The target was a DUF2218 domain-containing protein from Moraxella. Its binding site was largely helical, with contributions from loops and a strand, and mixed arginines and histidines with acidic and hydrophobic residues.

Target sequence: MPKTTIQTNQAARIAKRLTNHFKHKVTVTKTDMGYFVNMAGADVTFTPTDNELHIEYVRNESTDSPERPYDEERLRFVITDHLDRMAGETFEYHWSE

Starting antibody Fv: VH: QVQLQESGAEVMKPGASVKISCKATGYSITESYMEWMKQRPGGGLEYIGEIHLGFFIAYYNEKFKGKATFTADTSSNTAYMQLSSLTSEDSAVYYCARHTVSSHYWGQGTTLTVSS VL: DIELTQSPATLSVTPGDSVSLSCRASQSVSSFLHWYQQKSHEPPRLLIKYATRLQSGIPSRFSGSGSGTDFTLSINSVETEDFGMYFCGQSEYEPHTFGGGTKLEIK

In silico complex, binder last:
Amino acid sequence: MPKTTIQTNQAARIAKRLTNHFKHKVTVTKTDMGYFVNMAGADVTFTPTDNELHIEYVRNESTDSPERPYDEERLRFVITDHLDRMAGETFEYHWSE
Amino acid sequence: QVQLQESGAEVMKPGASVKISCKATGYSITESYMEWMKQRPGGGLEYIGEIHLGFFIAYYNEKFKGKATFTADTSSNTAYMQLSSLTSEDSAVYYCARHTVSSHYWGQGTTLTVSS
Amino acid sequence: DIELTQSPATLSVTPGDSVSLSCRASQSVSSFLHWYQQKSHEPPRLLIKYATRLQSGIPSRFSGSGSGTDFTLSINSVETEDFGMYFCGQSEYEPHTFGGGTKLEIK
Repeated sequence: MPKTTIQTNQAARIAKRLTNHFKHKVTVTKTDMGYFVNMAGADVTFTPTDNELHIEYVRNESTDSPERPYDEERLRFVITDHLDRMAGETFEYHWSE
Repeated sequence: QVQLQESGAEVMKPGASVKISCKATGYSITESYMEWMKQRPGGGLEYIGEIHLGFFIAYYNEKFKGKATFTADTSSNTAYMQLSSLTSEDSAVYYCARHTVSSHYWGQGTTLTVSS
Repeated sequence: DIELTQSPATLSVTPGDSVSLSCRASQSVSSFLHWYQQKSHEPPRLLIKYATRLQSGIPSRFSGSGSGTDFTLSINSVETEDFGMYFCGQSEYEPHTFGGGTKLEIK
């Protein structure tokens, strides 16, 4: 399951801002630990803690977009671009499996 | 060099629709949000909304819901905004803009005049 | 919607003067406040991003300060090319909003 972690003391605020932007196009579910987002082709989980925001995703072919083939690198870029914008800073991302 | 080139000035009649284009060079429009702004005579700026053209996540200011529609043609690297049911209150200069953490570019503006 | 109040509405100065322009938000926008310059018949140009970050290509005589609700754009030793309109804009909350502007003009 691909995942990345960013260091921030604003993790909850960033996650809330990010999911508020997503709710206009995709399903966003508030969980006990954060947010679950059904993106086209992948399900993404955002888990804020006091000093970190944890992001992970899993492939979901049932939500593929007919207009755009699934592209994992584009998905990662869209996630990180949105995170940077919601945080107002550029993070360095390291994805692990 | 990032540049945003908007379509030329338009003179339209009330009730018509217009489609303003914003062609990007120097980057792919699918990489970030494209924002759209309105500036009426007197200088006031209003945010119409924005769209992430890589994922098609759009936000419209409530004032412009039903008025403005964002689209794109990724093969020509061009974003569009359509304004419908034009009135004289739509007469303004319209800007597209690219906002990221590290960069910020505005198009040159498209002047729209709506008159009978 | 977040209201941004800019003051003064007009600021008349002589080249070489140092000036400060104010932008106050109706509620906290954290550091998500940006400053733009607009000259006649031109699009706005970003000067300061995220309250304090000088945009590439902008002269170092421009600086920004503040966070939350009170923000300042400072111009150290105004040059003739600096005359025009200055706007603040916030991106913390949707819809993004702009101040009414400050006109910087030659005395």

All structures were modeled rather than measured, so every effect on binding should be read as a prediction. Binder residues are marked HC (heavy chain) or LC (light chain), and unmarked residues belong to the target. Numbering is sequential along each chain. Each candidate was built on, and compared with, the template: the best design up to that point.

Candidate 1 carried HC Glu31→Val; predicted affinity roughly matched the template. This CDR-H1 position rested against Phe77 with either side chain, suggesting that the contact did not need the charge. The template stayed as it was.

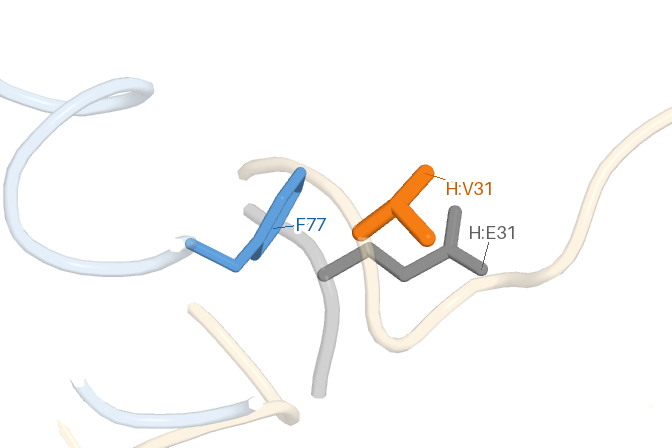
HC Glu31→Val beside Phe77, with the old side chain gray, the new one orange and the target blue. These views use one predicted model apiece and draw its polar contacts as dashes; the description keeps to bonds found in a majority of the models.

Binding-wise, candidate 2, HC Ile57→Met, was predicted to be essentially unchanged. The CDR-H2 isoleucine had touched Phe22 and Lys25. Methionine kept Lys25 and exchanged Phe22 for Val26 and Met39, while HC Glu50 gained a salt bridge to Lys25. The longer side chain apparently redistributed contacts without net benefit and was not kept.

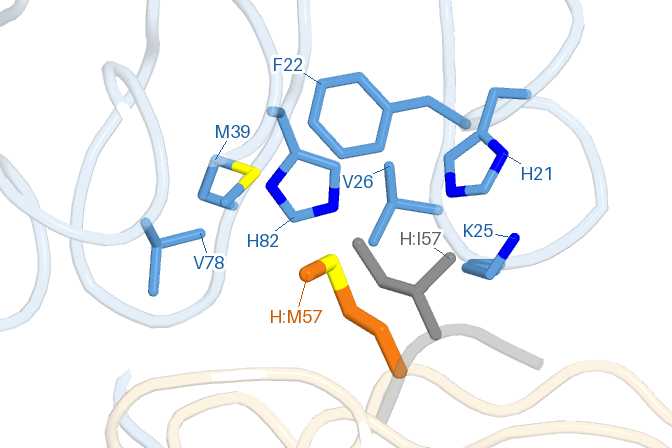
HC Ile57→Met among Phe22, Lys25, Val26 and Met39.

The computed annotation for candidate 3, LC Glu92→Gln, was affinity-reducing. The CDR-L3 glutamate had formed salt bridges with Arg13 and Arg17. Glutamine preserved a backbone hydrogen bond to Arg17 but neither bridge. Because the side chains are similar in size, the lost negative charge was the likely cause.

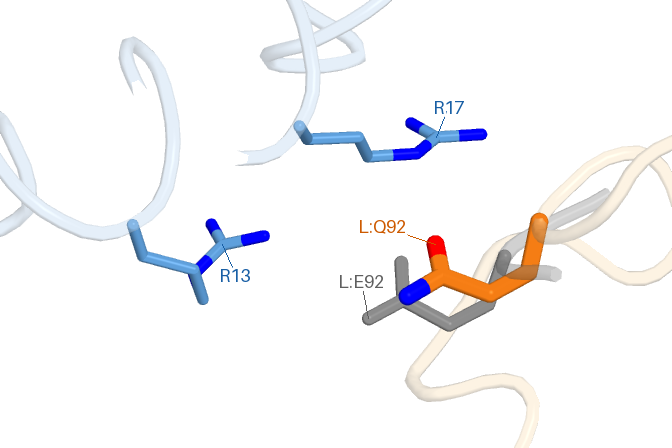
LC Glu92→Gln facing Arg13 and Arg17.

Computation for candidate 4, LC Phe32→Asp, gave much weaker binding to the target. The CDR-L1 ring had lain against Arg17, Met86, Ala87 and Gly88. The variant could not be placed reliably on the target, leaving its contacts unknown. A small carboxylate presumably could not replace that broad nonpolar surface, even with an arginine nearby.

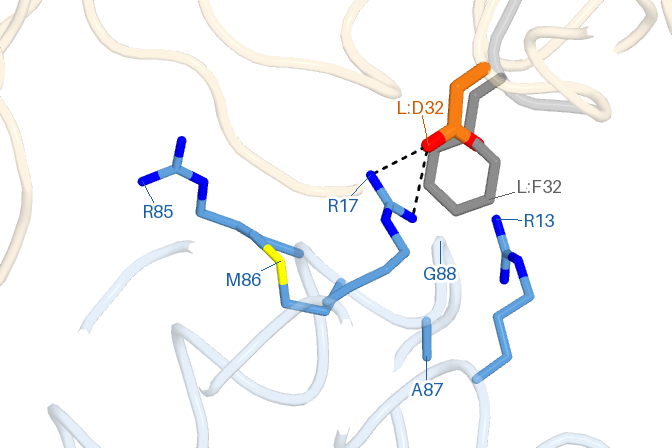
LC Phe32→Asp near Arg17, Met86, Ala87 and Gly88.

Candidate 5 carried HC Phe55→Thr and HC Ile57→Thr; predicted affinity fell sharply relative to the template. HC Phe55 had covered Met39 and Val78, and HC Ile57 had met Phe22 and Lys25. No dependable binding arrangement emerged. Shorter, more polar side chains probably removed too much of CDR-H2's hydrophobic surface, though neither substitution could be blamed individually.

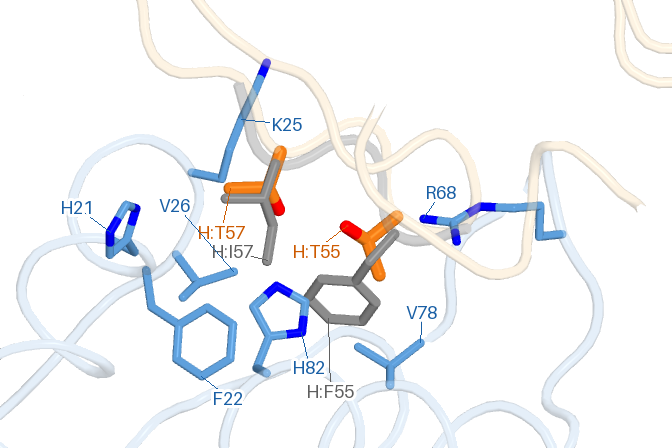
HC Phe55→Thr and HC Ile57→Thr, overlaid on the template's pose near Phe22, Lys25 and Val78.

In modeled binding, candidate 6, HC His52→Tyr with HC Phe55→Met, was improved. Tyrosine retained the histidine's hydrogen bond to Asp81 and its contact with His82, and also reached Val78. Methionine touched Met39 and Val78, as phenylalanine had. The larger ring and its flexible neighbor may have fitted better around Val78, but their contributions were not separated. Both substitutions entered the template.

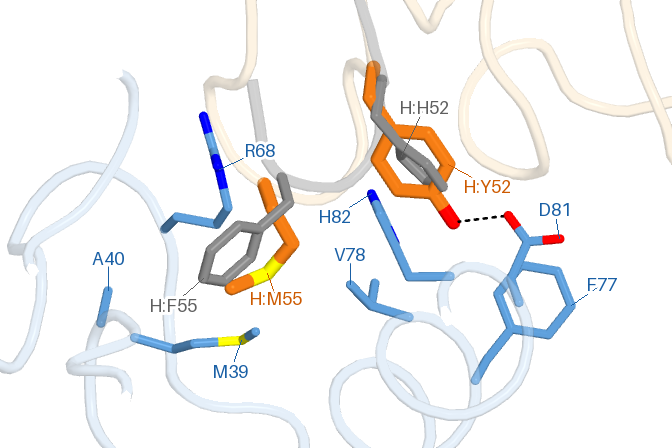
HC His52→Tyr and HC Phe55→Met with Met39, Val78, Asp81 and His82.

For candidate 7, LC Ser30→Asp, the predicted annotation was affinity-enhancing. The CDR-L1 serine had only grazed Arg13, whereas aspartate formed salt bridges with Arg13 and Arg17. Elsewhere, HC Thr30 met Arg74 and HC Glu50 paired with Lys25, while HC Glu31 left Phe77 and HC Tyr33 left His21. Added negative charge beside the arginines was the simplest explanation, consistent with candidate 3. The substitution was carried forward.

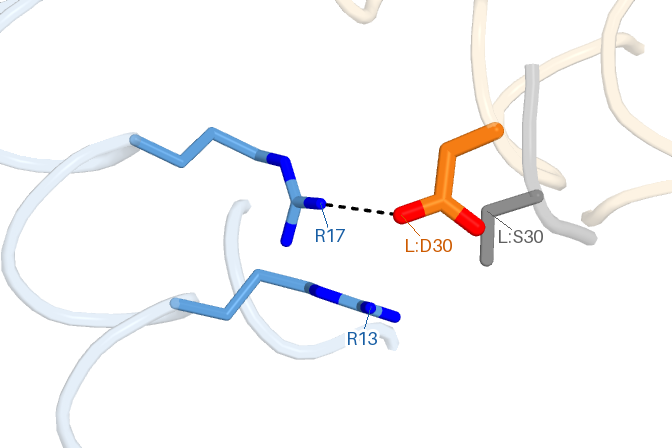
LC Ser30→Asp beside Arg13 and Arg17.

Computed binding for candidate 8, HC Tyr52→Leu with LC Glu92→Trp, was far weaker. In the updated template, HC Tyr52 leaned on Phe77 and Val78; leucine reached only Val78. Tryptophan lay against Arg13 and Arg17 but forfeited the glutamate's salt bridge to Arg17. The bridge between HC Glu50 and Lys25 also disappeared. Reduced packing and lost charge pairing could both have contributed.

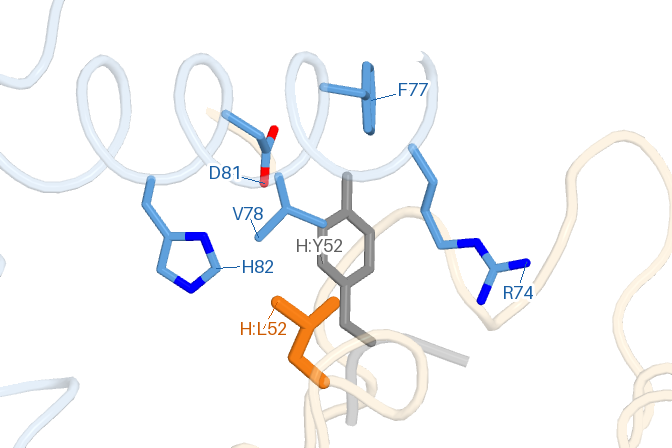
HC Tyr52→Leu near Phe77, Val78, Asp81 and His82.

Candidate 9 carried HC Ser32→Phe and LC Phe32→Ile; predicted affinity decreased relative to the template. The new HC ring settled against Phe77, which serine had scarcely reached. The LC isoleucine kept Arg17 but lost Met86. Together with candidate 4, this suggested that the LC ring mattered, although a cost from the bulkier HC residue could not be excluded.

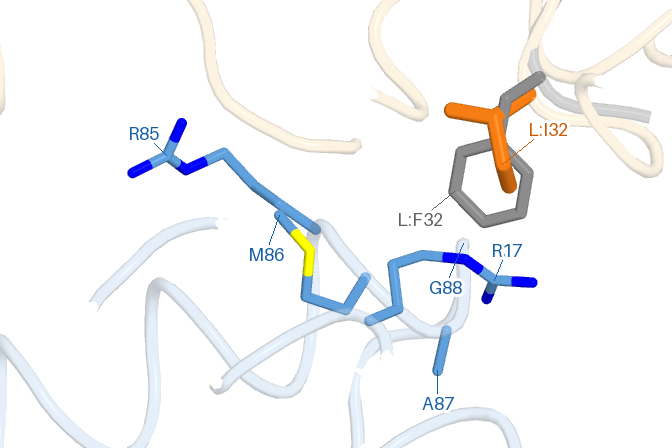
LC Phe32→Ile near Arg17 and Met86.

Binding-wise, candidate 10, LC Asp30→Met with LC Phe32→Glu, was predicted to be severely impaired. It removed both the aspartate that bridged Arg13 and Arg17 and the ring that contacted Arg17 and Met86. The modeled complex was too uncertain to assign new contacts. Keeping the loop's net charge was evidently insufficient, probably because the acid and the nonpolar surface each needed a particular position.

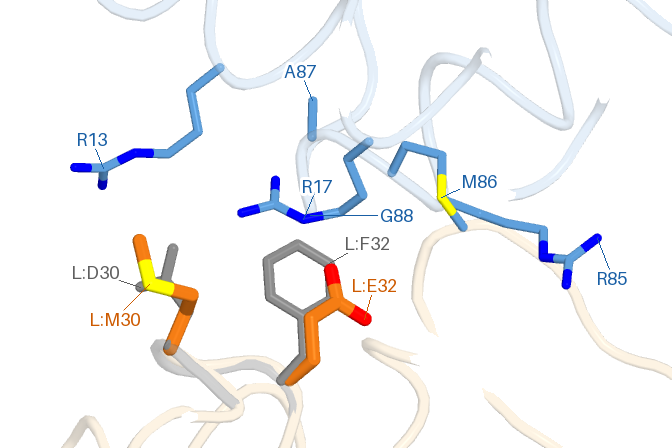
LC Asp30→Met and LC Phe32→Glu, overlaid on the template's pose near Arg13, Arg17 and Met86.

The computed annotation for candidate 11, HC Tyr33→Ile with HC Tyr52→Asp, was affinity-reducing. HC position 33 shifted its contact from Arg85 to His82. Aspartate gave up the tyrosine's packing against Phe77 and Val78 for a salt bridge to Lys25 and a hydrogen bond to His82. HC Glu50 also lost its bridge to Arg85. The new polar contacts seemingly did not repay the loss of both rings.

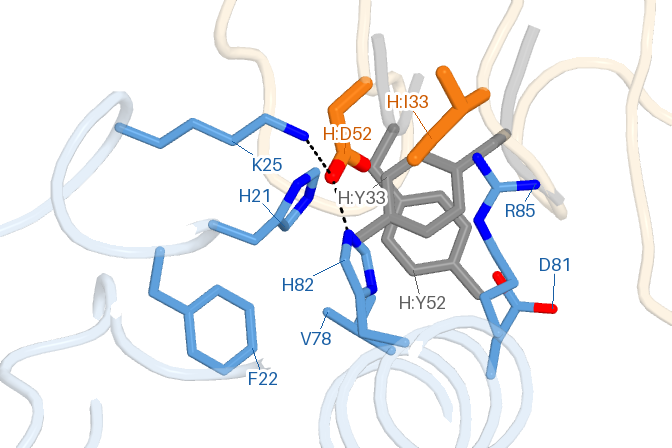
HC Tyr33→Ile and HC Tyr52→Asp among Lys25, Val78, His82 and Arg85.

Computation for candidate 12, HC Thr30→Arg, gave practically unaltered binding. Both side chains touched Arg74, although arginine brought a like charge close to it, and HC Glu31 similarly approached Glu73. Repulsion might have been expected, so the contacts did not readily explain the neutral result. The template kept threonine.

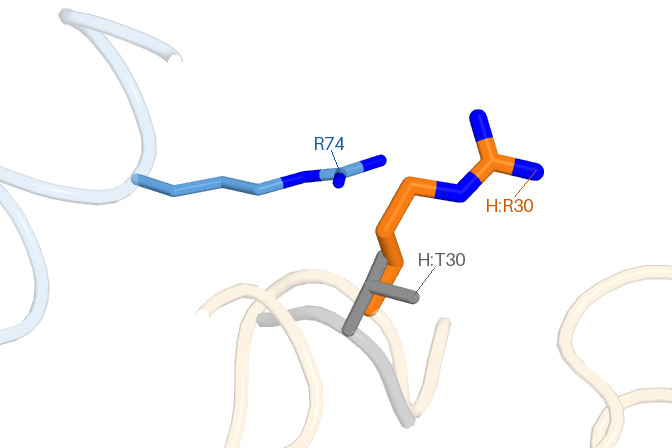
HC Thr30→Arg next to Arg74.

Candidate 13 carried HC Tyr33→Phe and HC Ile57→Ala; predicted affinity was about level with the template. Phenylalanine held on to Arg85 and added His82. Alanine still touched Lys25, and HC Met55 picked up Phe22 and Lys25, perhaps compensating for its smaller neighbor. Neither substitution was adopted from this candidate.

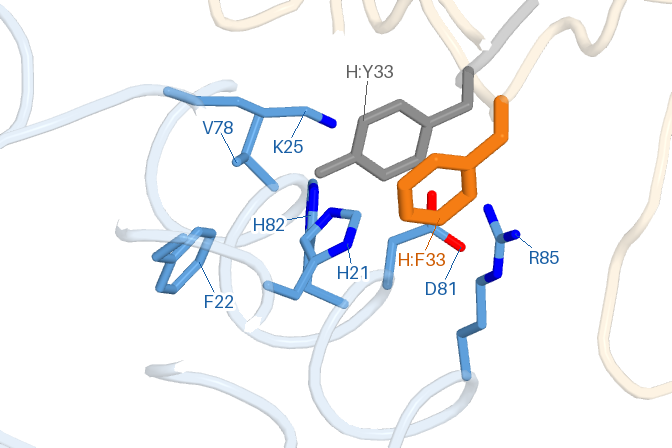
HC Tyr33→Phe with Lys25, His82 and Arg85.

In modeled binding, candidate 14, LC Tyr50→Gln, was impaired. The CDR-L2 tyrosine had rested on Gly88 and hydrogen-bonded to the Arg85 backbone; glutamine kept only the Gly88 contact. LC Asp30 also lost its bridge to Arg17, and LC Phe32 lost Met86. The rigid ring may have positioned its hydroxyl and supported nearby residues in a way that a flexible amide could not.

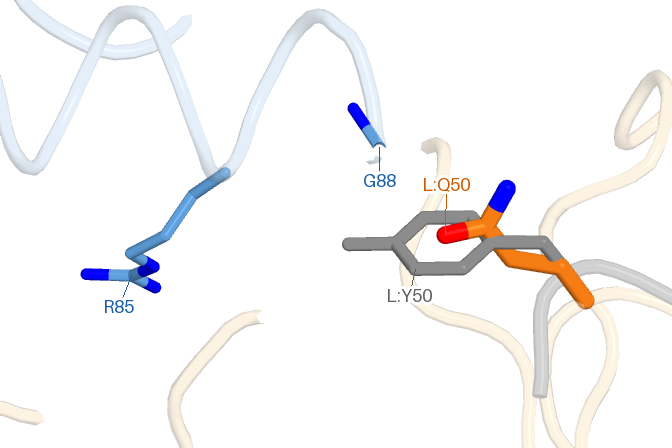
LC Tyr50→Gln beside Arg85 and Gly88.

For candidate 15, HC Tyr52→Phe with HC Tyr59→Phe, the predicted annotation was affinity-reducing. The first ring still contacted Phe77 and Val78, and the second still contacted His24 and Lys25, so the contacts left the decline unexplained. Since only hydroxyls had been removed, at least one presumably contributed.

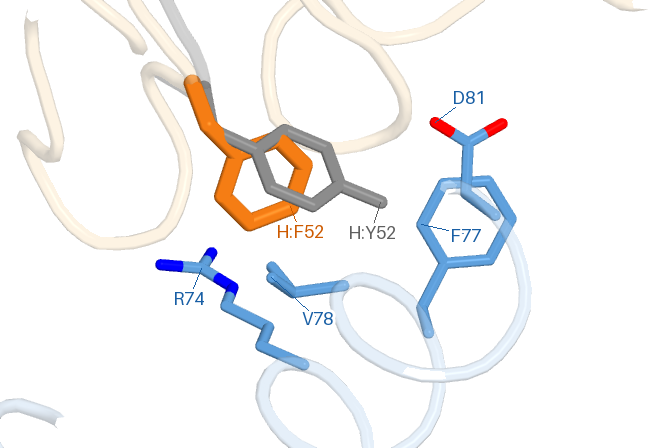
HC Tyr52→Phe near Arg74, Phe77, Val78 and Asp81.

Computed binding for candidate 16, HC Tyr33→Phe with LC Glu94→Leu, was tighter. Phenylalanine maintained the Arg85 contact. Leucine stayed against His21 and His24 while giving up a salt bridge to Lys25. HC Tyr52 gained a hydrogen bond to the His82 backbone and HC Val101 reached Arg85, although HC Glu50 lost its bridge to Arg85. A nonpolar side chain may have suited the histidine rings, but neither substitution was tested alone. Both entered the template.

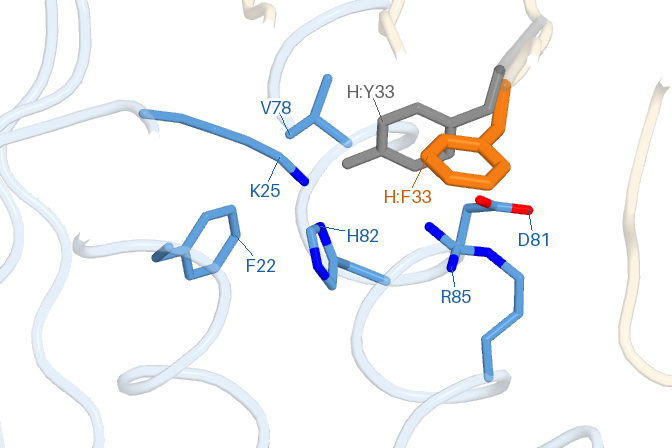
HC Tyr33→Phe near Asp81, His82 and Arg85.

Candidate 17 carried HC Tyr52→Phe and HC Tyr59→Pro; predicted affinity dropped far below the template's. HC Tyr52 had by then been hydrogen-bonding to Asp81, Arg85 and the His82 backbone, whereas phenylalanine retained only the packing against Phe77 and Val78. Proline lost the tyrosine's contacts with His24 and Lys25 and made no lasting replacement. Both losses plausibly mattered, and proline may also have strained the backbone.

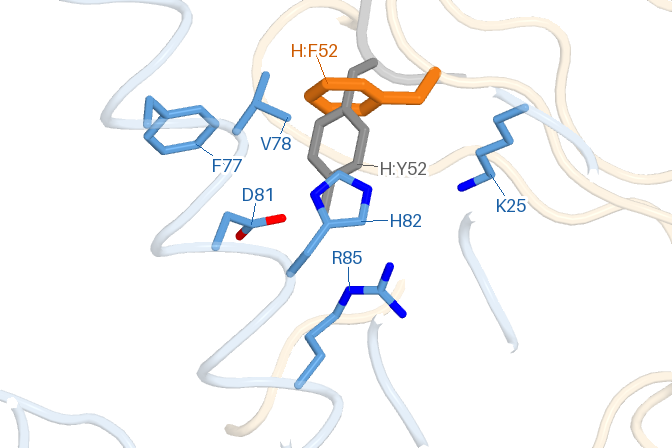
HC Tyr52→Phe among Phe77, Val78, Asp81, His82 and Arg85.

The best design overall was candidate 16, with a confidently modeled interface and far better predicted binding than the starting Fv. It carried HC Tyr33→Phe, HC His52→Tyr, HC Phe55→Met, LC Ser30→Asp and LC Glu94→Leu.

Final sequence: VH: QVQLQESGAEVMKPGASVKISCKATGYSITESFMEWMKQRPGGGLEYIGEIYLGMFIAYYNEKFKGKATFTADTSSNTAYMQLSSLTSEDSAVYYCARHTVSSHYWGQGTTLTVSS VL: DIELTQSPATLSVTPGDSVSLSCRASQSVDSFLHWYQQKSHEPPRLLIKYATRLQSGIPSRFSGSGSGTDFTLSINSVETEDFGMYFCGQSEYLPHTFGGGTKLEIK

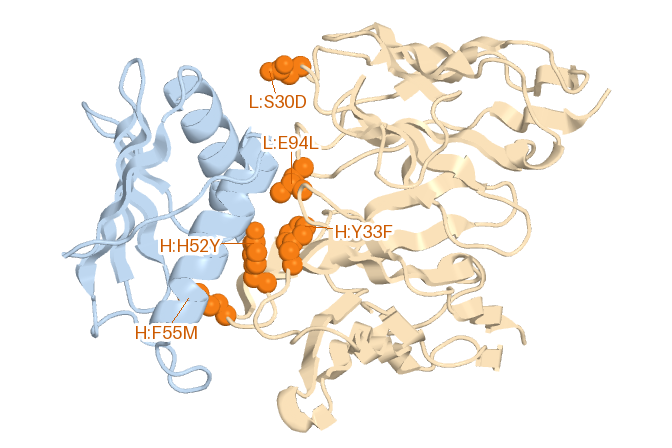
The final complex, with the target pale blue, the binder pale orange and the substituted side chains as orange spheres.

On the light chain, the predictions favored acidic side chains at LC positions 30 and 92, facing the Arg13 and Arg17 patch. They also favored an aromatic ring at LC 32 against Arg17 and Met86, and tyrosine at LC 50 to reach the Arg85 backbone. Leucine at LC 94, against His21 and His24, was favored in combination with phenylalanine at HC 33 against Arg85, so not every salt bridge needed preserving.

On the heavy chain, the predictions favored tyrosine at HC 52, combining packing on Phe77 and Val78 with hydrogen bonds around Asp81. It was accompanied by a sizable hydrophobic residue at HC 55 against Val78 and tyrosine at HC 59 against His24 and Lys25. HC positions 30, 31 and 57 tolerated some variation. The changes to avoid, by these predictions, were removing the acids that faced Arg13 and Arg17, replacing the interface rings with nonaromatic side chains, making HC 55 and HC 57 small and polar together, and stripping the hydroxyls from both HC Tyr52 and HC Tyr59.